The target is a bacterial GyrI-like small molecule binding domain protein.

Target sequence: METIVIKLNPELLENPDLDLRYTVPDRIEELSDKKIMDNGYDYLEGQNNPIGIWMKTESAEQNYQFIIDMLKKEMFLENDLSKSAEIYISKSDCDELENCKKVYPL

Starting nanobody, numbered sequentially along the chain: QVQLQESGGGLVQPGGSLRLSCAASGFTESKAFMSWVRQAPGEGREWVSSIDIRVGITYYADSVKGRFTIARDNVKNTLYLLMDSLKSDDTAVYYCARYDRDAKERSWGQGTQVTVSS

Predicted starting complex, target first:
């Protein structure tokens, strides 16, 4: 299984409703017909304690654009996440963000 | 069916301190992310601080960073906001809030008024 990470900084959100850690992965699972599945959340290194939403899929390279497109089309708890989210991928079962490649924003 | 009750607000002078409390009932501790939000008269709601109550990791808005502290008493199931170095811009009704993923509902308290006035 390959890895996709959605990084959120609450201080950059229009409505900093951190239930996003649940609503975002739940919606992605639904819209991708479970091709991209929830793999939990954690707290990432850095200032302001960013949240990492970890997801698993058979091919991160084939599926991460789906997430970008979704974030640009939908609001999540009154947030436009396309403006503040970062997306990272790995071809492995990665558990450290610094070992993942940033793919959004470029 | 979480019930939230804020308290501890009042009138203080600039530079003063207050401690807000949020009592919660019907709440499963391991599944909640709790926040303090404030609303000044005639303005929208402004996020202030959040805590993941399971692990104690905290977040703060830039406008309150270094002055406010969010904390939780795990025994009493009580959320606190310790406010120091208060400014007139901190005048607002303060609410605590949480989301229940199983119920897919947001819970709010009734709010507590904080007034910072010289």
């Amino acid at each position: 299984m390959e890895t996709i990470v959605i990084k959120l900084n609450p201080e950059l959100l229009e409505n900093p409703d951190l239930d996003l850690r649940y609503t975002v992965p739940d919606r992605i699972e639904e819209l991708s017909d479970k091709k991209i599945m929830d793999n939990g959340y954690d707290y990432l290194e850095g200032q302001n304690n960013p949240i990492g939403i970890w997801m698993k899929t058979e091919s991160a390279e084939q599926n991460y654009q789906f997430i970008i497109d979704m974030l640009k089309k939908e609001m999540f708890l009154e947030n436009d996440l396309s403006k503040s989210a970062e997306i990272y991928i790995s071809k492995s079962d990665c558990d450290e963000l610094e070992n993942c490649k940033k793919v959004y924003p470029l | 069916q979480v019930q939230l009750q804020e308290s501890g607000g009042g009138l203080v002078q600039p530079g003063g301190s207050l401690r807000l409390s949020c009592a919660a009932s019907g709440f499963t501790e391991s599944k909640a992310f709790m926040s303090w939000v404030r609303q000044a008269p005639g303005e929208g709601r402004e996020w202030v601080s959040s805590i993941d109550i399971r692990v104690g990791i905290t977040y703060y808005a830039d406008s309150v960073k270094g002055r406010f502290t969010i904390a939780r008493d795990n025994v009493k199931n009580t959320l606190y906001l310790l406010m120091d170095s208060l400014k007139s811009d901190d005048t607002a009704v303060y609410y605590c809030a949480r989301y229940d993923r199983d119920a897919k509902e947001r819970s709010w308290g009734q709010g507590t008024q904080v007034t910072v006035s010289s």

Every structure here, like every gain, loss or lack of effect, is estimated by computation rather than measured.

What happens when the binder's CDR3 receives the mutation Arg106Leu?

Result: The mutant ranks lower than the starting nanobody, which remains the parent sequence. Arg106 forms salt bridges with Asp17 and Asp19 of the target, whereas the leucine mutant cannot be placed on the target with confidence. A hydrocarbon side chain offers these carboxylates neither charge nor hydrogen bonds, which probably accounts for the decline.

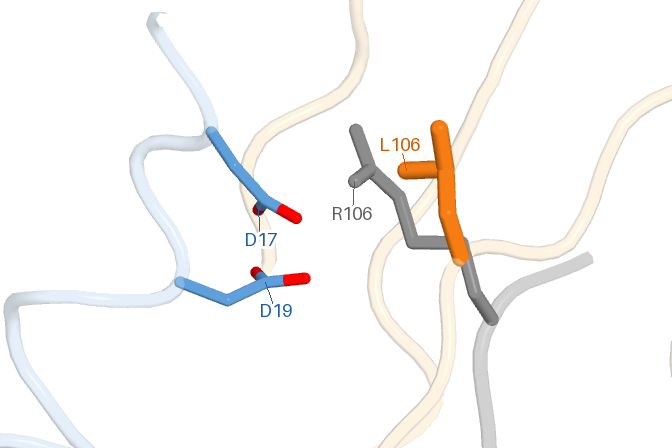
Arg106Leu is overlaid on the parent's pose, with the old side chain in gray, the new one in orange, and target Asp17 and Asp19 in blue. The close-ups each come from a single predicted structure, whose polar contacts are dashed; some don't hold up in repeat predictions, and the text doesn't count them.

How does Arg101Tyr, in the same loop, compare with the parent sequence?

Result: This mutation is expected to reduce affinity and is not kept. Arg101 lies against target Tyr22 and pairs with the charges of target Asp26 and Asp38. No reliable arrangement emerges with tyrosine, so its contacts are unknown, but a bulky ring may fit this partly acidic surface poorly.

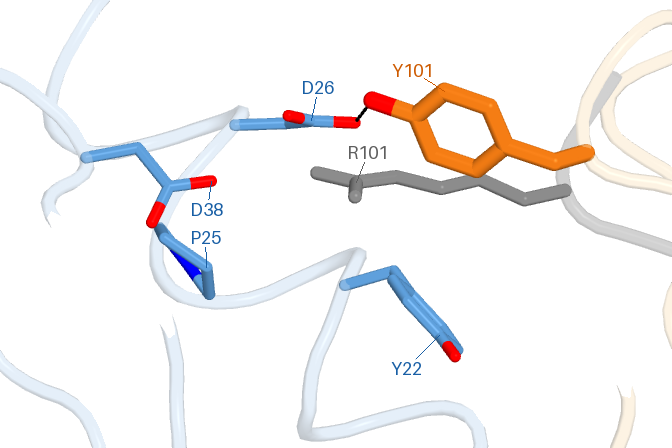
Arg101Tyr is shown with target Tyr22, Pro25, Asp26 and Asp38.

What is the effect of Phe33Ile in the binder's CDR1?

Result: The modelled interface improves greatly, and this mutant becomes the parent sequence. Isoleucine touches target Leu18 and Arg21, just as phenylalanine does. Elsewhere, binder Ser50 gains contact with target Leu18, while binder Asp52 loses its salt bridge to target Arg21. Since position 33 keeps the same partners, a plausible inference is that the smaller side chain lets the surrounding surfaces settle together more comfortably.

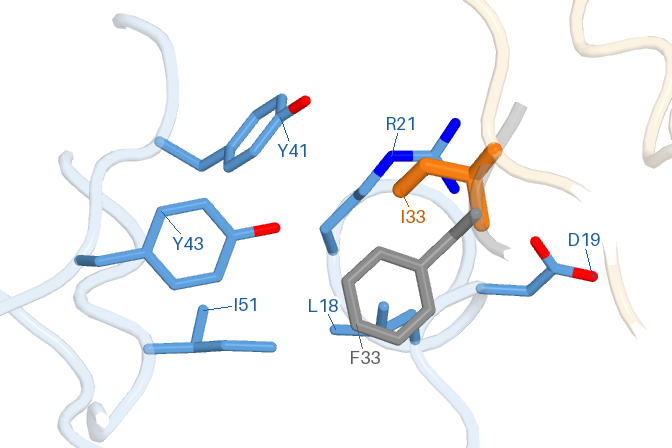
Phe33Ile appears among target Leu18, Asp19, Arg21, Tyr41, Tyr43 and Ile51.

With isoleucine now at binder position 33, what does Ile33Tyr do?

Result: It is strongly disfavored by the calculation. Tyrosine keeps the contact with target Arg21 but trades target Leu18 for Tyr22. The salt bridge from binder Asp52 returns, and binder Tyr59 and Tyr99 gain hydrogen bonds to target Asn48 and Asp19, respectively. These additions do not compensate, which suggests that an aromatic ring is too large for this site.

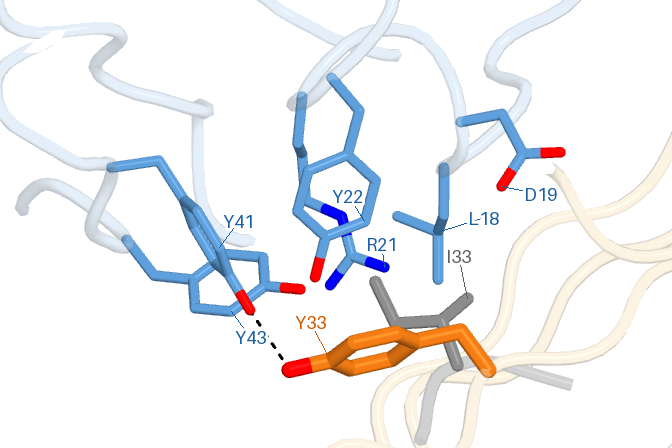
Ile33Tyr is drawn near target Leu18, Asp19, Arg21 and Tyr22.

How does a smaller polar residue fare there, in Ile33Asn?

Result: The ranking is essentially unchanged, and the parent sequence keeps Ile33. Asparagine gives up target Leu18, stays against target Arg21, and hydrogen bonds to target Asp19 and Arg21. Binder Asp52 also regains its salt bridge. Isoleucine and asparagine differ in polarity but are both smaller than the aromatic residues, so size seems to matter most here.

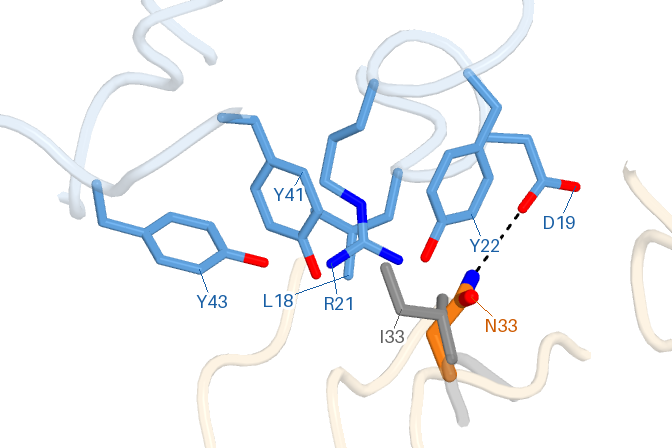
The view of Ile33Asn includes target Leu18, Asp19, Arg21 and Tyr22.

What follows from Arg106His in the binder's CDR3?

Result: The mutation is predicted to destabilize the complex. Histidine hydrogen bonds to target Asp19, but arginine's salt bridges to target Asp17 and Asp19 are gone. Being shorter and mostly uncharged at neutral pH, histidine is probably only a partial substitute beside these acidic residues.

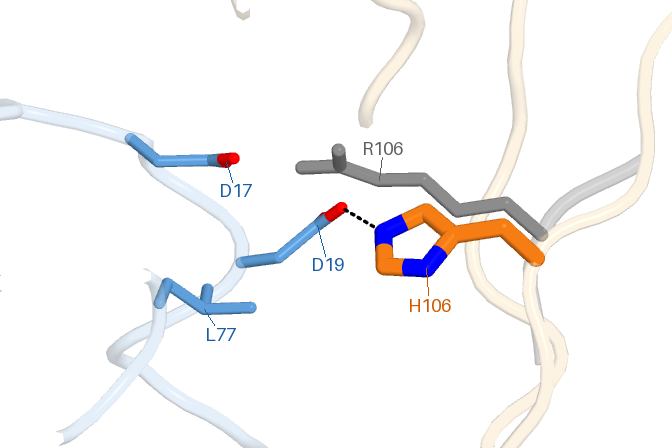
Arg106His is shown beside target Asp17, Asp19 and Leu77.

Where does the CDR3 mutant Arg101Trp rank?

Result: It ranks far lower than the parent sequence. In the parent, Arg101 rests against target Tyr22 and Asp26 and forms salt bridges with target Asp26 and Asp38. Tryptophan yields no trustworthy binding geometry. As with tyrosine, a large, rigid ring may be hard to accommodate here.

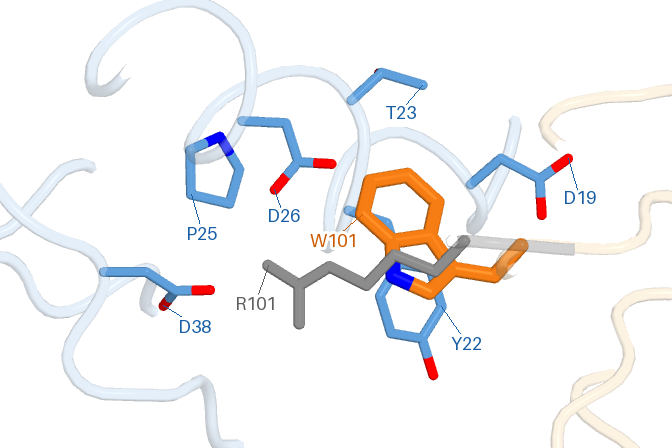
Arg101Trp appears with target Asp19, Tyr22, Thr23, Pro25, Asp26 and Asp38.

What does Tyr99Val, also in CDR3, do to the interface?

Result: The modelled interface deteriorates sharply. Tyr99 lies across Asp19, Tyr22 and Thr23 on a helical stretch of the target, and with valine the binder's placement becomes uncertain. A short, branched side chain presumably cannot span the surface that the tyrosine ring covers.

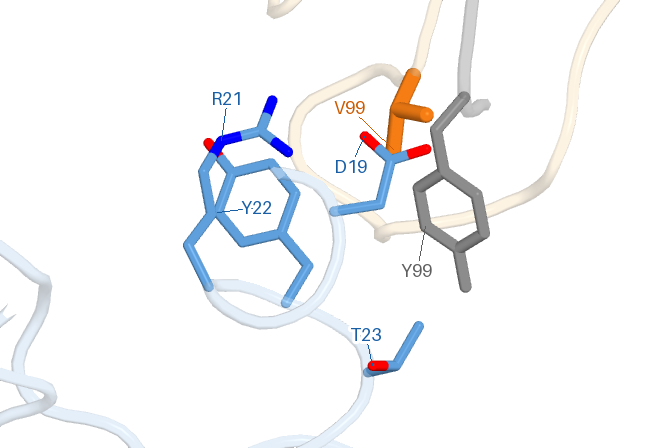
Tyr99Val is overlaid on the parent's pose beside target Asp19, Arg21, Tyr22 and Thr23.

How does the calculation treat Arg101Phe in the binder?

Result: A large loss of affinity is predicted. Arginine's contacts with target Tyr22, Asp26 and Asp38 give way to a complex too uncertain to interpret. Phenylalanine is tyrosine without the hydroxyl, so the difficulty they share at this position probably lies in the ring itself.

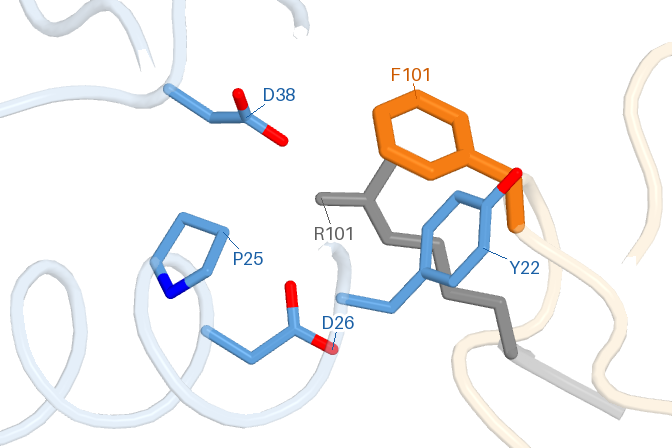
Arg101Phe is drawn with target Tyr22, Pro25, Asp26 and Asp38.

What happens when Arg106Asn puts an amide side chain in CDR3?

Result: The calculation strongly disfavors this mutant. It finds no dependable pose to replace the one in which Arg106 pairs with target Asp17 and Asp19. Asparagine can donate hydrogen bonds, but it is short and neutral, suggesting that polarity alone does not satisfy this acidic patch.

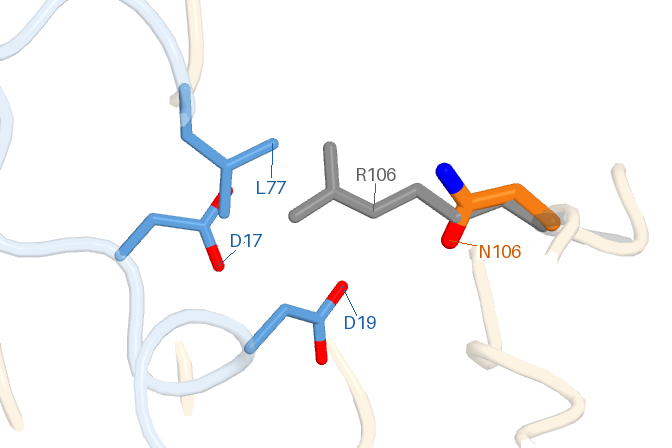
The view of Arg106Asn includes target Asp17, Asp19 and Leu77.

And what of a hydroxyl at that binder position, in Arg106Thr?

Result: Affinity is expected to fall. Threonine makes no persistent contact with the target, where arginine reaches Asp17 and Asp19. Together with leucine, histidine and asparagine, it points to a need for length and positive charge at position 106.

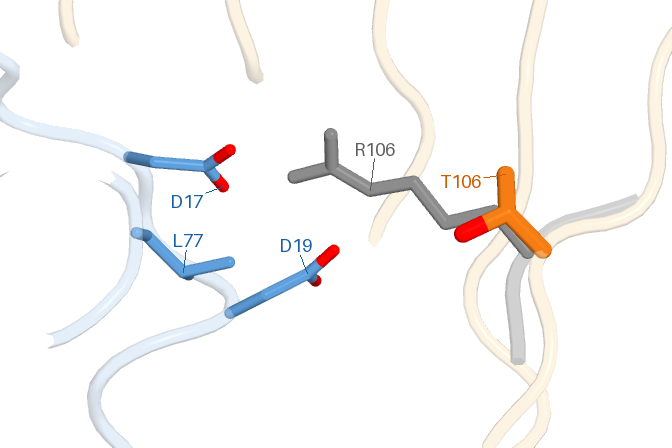
Arg106Thr is shown near target Asp17, Asp19 and Leu77.

Turning to the binder's CDR2, what is the effect of Tyr59Pro?

Result: The mutant ranks lower. Tyr59 nestles against target Pro10, Pro16, Leu18 and Ile51 and hydrogen bonds to the backbone of target Asn49. Of these partners, proline retains only Pro16 and Leu18, and binder Asp52 also loses its hydrogen bond to target Tyr41. Proline likely covers too little of this hydrophobic patch, and it may strain the binder's backbone as well.

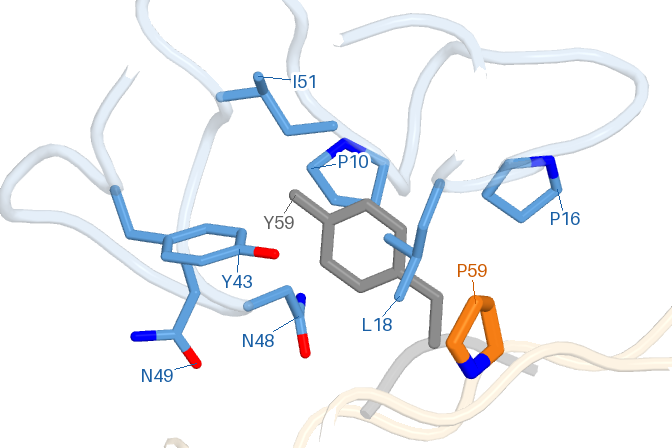
Tyr59Pro appears among target Pro10, Pro16, Leu18, Asn49 and Ile51.

What does adding a methyl group through Ser35Thr do in CDR1?

Result: Predicted affinity stays about the same, and the parent sequence retains Ser35. Serine only grazes target Asp17, and threonine only grazes target Asp19. Binder Tyr59 gains a hydrogen bond to the backbone of target Asn48, while binder Asp52 loses its bond to target Tyr41. Position 35 appears peripheral enough to tolerate a conservative change.

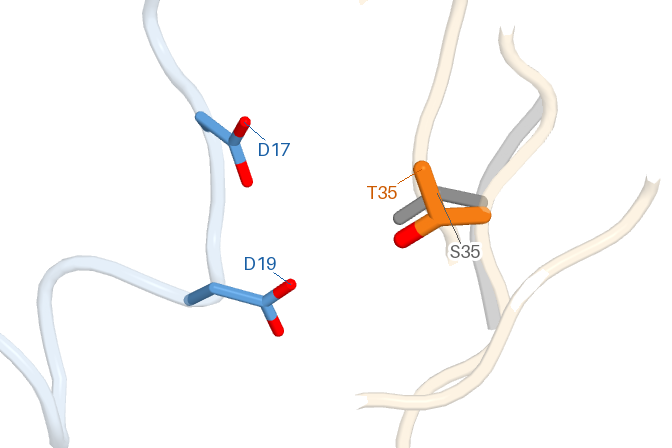
Ser35Thr is drawn beside target Asp17 and Asp19.

How does an aliphatic side chain fare in CDR3, with Arg101Leu?

Result: It is predicted to destabilize the complex severely. Arginine engages target Tyr22, Asp26 and Asp38, but the leucine mutant has no convincing placement. The difficulty at this position therefore seems to extend beyond aromatic rings, perhaps to any sizeable nonpolar group projecting toward the target's carboxylates.

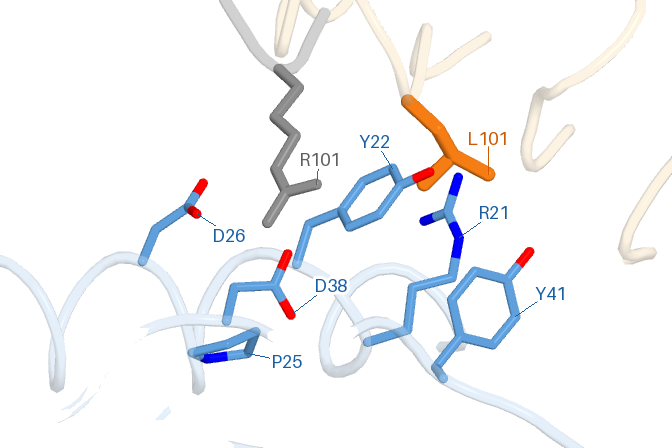
Arg101Leu is overlaid on the parent's pose near target Tyr22, Pro25, Asp26 and Asp38.

What comes of exchanging one ring for another in CDR2, with Tyr59His?

Result: The mutant ranks about level with the parent sequence, which keeps Tyr59. Histidine preserves contact with target Pro10, Pro16 and Leu18, though not with target Ile51 or the Asn49 backbone. Binder Asp52 again loses its hydrogen bond to target Tyr41. Proline shares those losses yet fares worse, so a flat ring that reaches target Pro10 may be the more important feature.

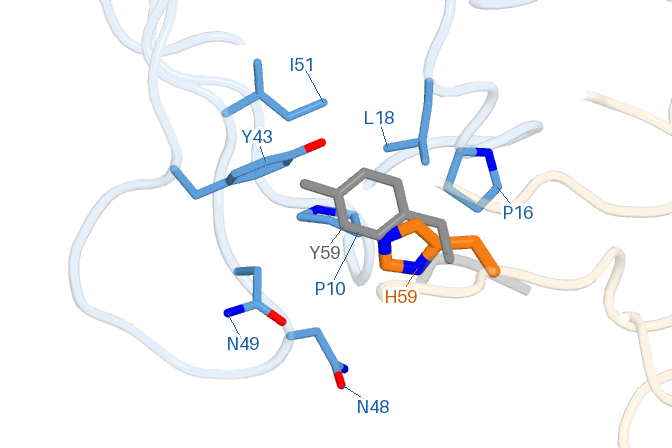
Tyr59His is shown among target Pro10, Pro16, Leu18, Asn49 and Ile51.

What is predicted for Arg101Met, which places an unbranched, flexible side chain in CDR3?

Result: The modelled interface deteriorates greatly. Methionine approximates arginine's shape without its charge, yet no reliable pose replaces the parent's contacts with target Tyr22, Asp26 and Asp38. Flexibility apparently does not make a long nonpolar side chain acceptable here.

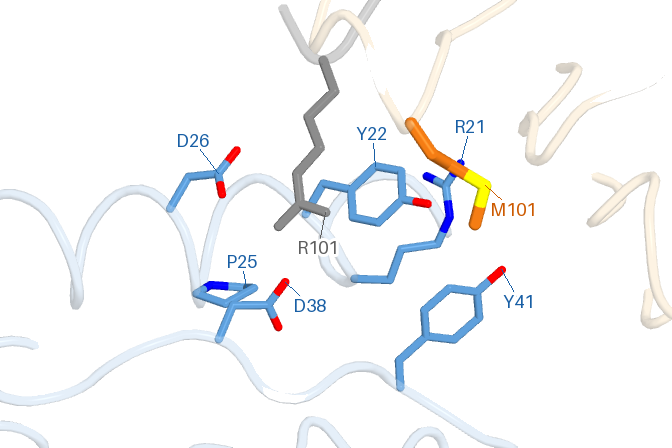
Arg101Met is overlaid on the parent's pose with target Tyr22, Pro25, Asp26 and Asp38.

How does the complex respond to Ser50Tyr in the binder's CDR2?

Result: This mutation is expected to reduce affinity substantially. Tyrosine touches target Leu18, as serine does, but binder Tyr59 loses its contacts with target Leu18 and Ile51. The added ring seems to crowd a neighbor off the hydrophobic patch without gaining any new partner of its own.

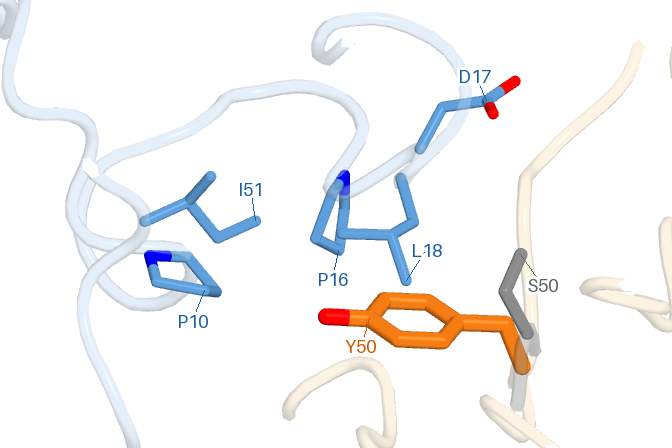
Ser50Tyr appears with target Pro10, Pro16, Asp17, Leu18 and Ile51.

What does Thr58Pro do in the same loop?

Result: It is disfavored by the calculation. Neither threonine nor proline maintains contact with the target, but the adjacent binder residue, Tyr59, loses touch with target Pro16 and Ile51. The effect is probably indirect: proline restricts the backbone and removes an amide hydrogen, which could shift its neighbor.

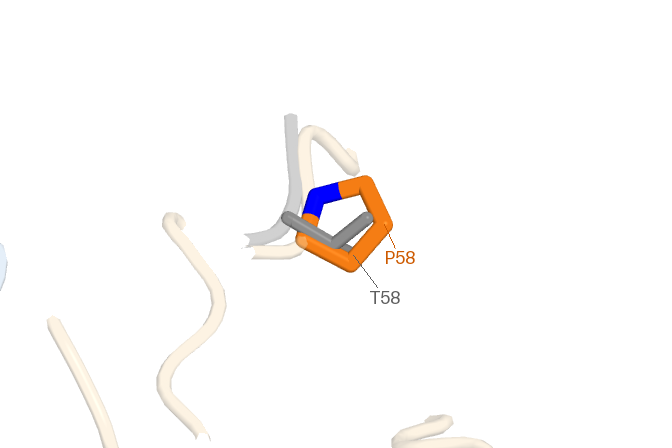
Thr58Pro is shown with no target residue close enough to be drawn.

How does Arg101Pro in CDR3 compare with the parent sequence?

Result: The mutation is expected to enhance affinity and is carried into the parent sequence. Proline keeps the contact with target Tyr22 while giving up the salt bridges to target Asp26 and Asp38. Binder Ile33 now also reaches target Tyr22, and binder Tyr59 loses contact with target Ile51. Positive charge is evidently dispensable at position 101. Unlike the larger uncharged replacements, compact proline may fit against Tyr22 without intruding on the acidic residues, and it may also steady the loop.

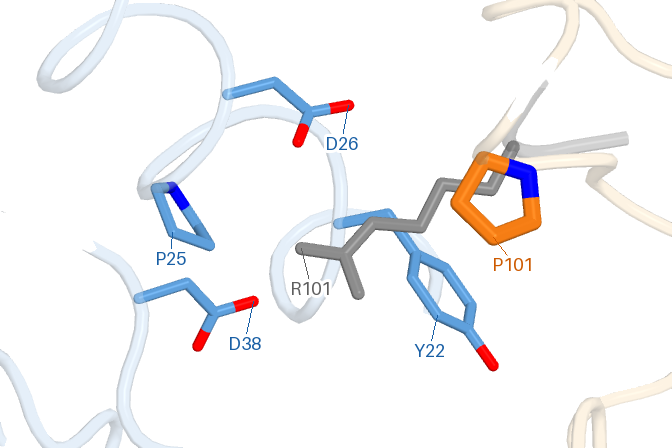
Arg101Pro is drawn beside target Tyr22, Pro25, Asp26 and Asp38.

The best design overall is Phe33Ile + Arg101Pro. It ranks far higher than the starting nanobody, and its interface is predicted with moderate confidence.

Final sequence: QVQLQESGGGLVQPGGSLRLSCAASGFTESKAIMSWVRQAPGEGREWVSSIDIRVGITYYADSVKGRFTIARDNVKNTLYLLMDSLKSDDTAVYYCARYDPDAKERSWGQGTQVTVSS

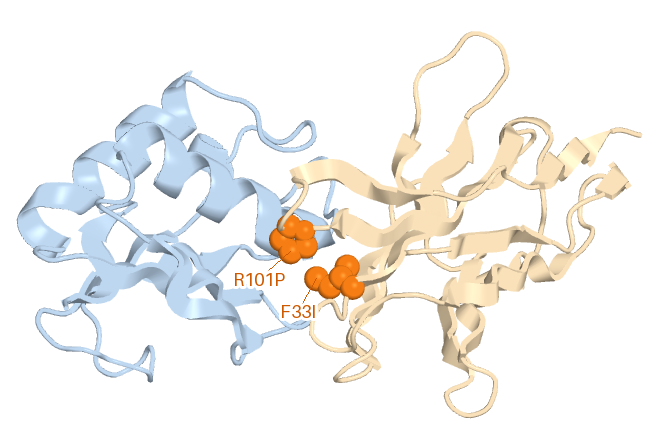
The whole final complex is shown with the target in pale blue, the binder in pale orange, and the side chains changed by Phe33Ile + Arg101Pro as orange spheres.

What, then, does this target want from a binder? The predictions favor a long, positively charged arginine at binder position 106 to meet target Asp17 and Asp19, and a broad tyrosine at 99 to cover target Asp19, Tyr22 and Thr23. In the final model, that tyrosine also hydrogen bonds to target Asp26. At binder position 59 they favor a flat ring, tyrosine or histidine, over target Pro10, Pro16 and Leu18.

Elsewhere they favor compact binder residues: isoleucine or asparagine at 33 beside target Arg21, serine at 50 against target Leu18, and proline at 101 against target Tyr22. Binder Trp47 adds contact with target Pro16 and Asp17, while binder Asp52, Arg54, Val55 and Ile57 meet the surface formed by target Tyr41, Tyr43 and Asn49, although no mutant tests these positions.

The calculations argue against aromatic rings at binder positions 33 and 50, aromatic or extended nonpolar side chains at 101, neutral replacements at 106, shrinking 99 to valine, and proline at 58 or 59. Each salt bridge is best judged in its own setting, since every replacement tried for binder Arg106 ranks lower, whereas binder Arg101 can give way to proline with a predicted gain.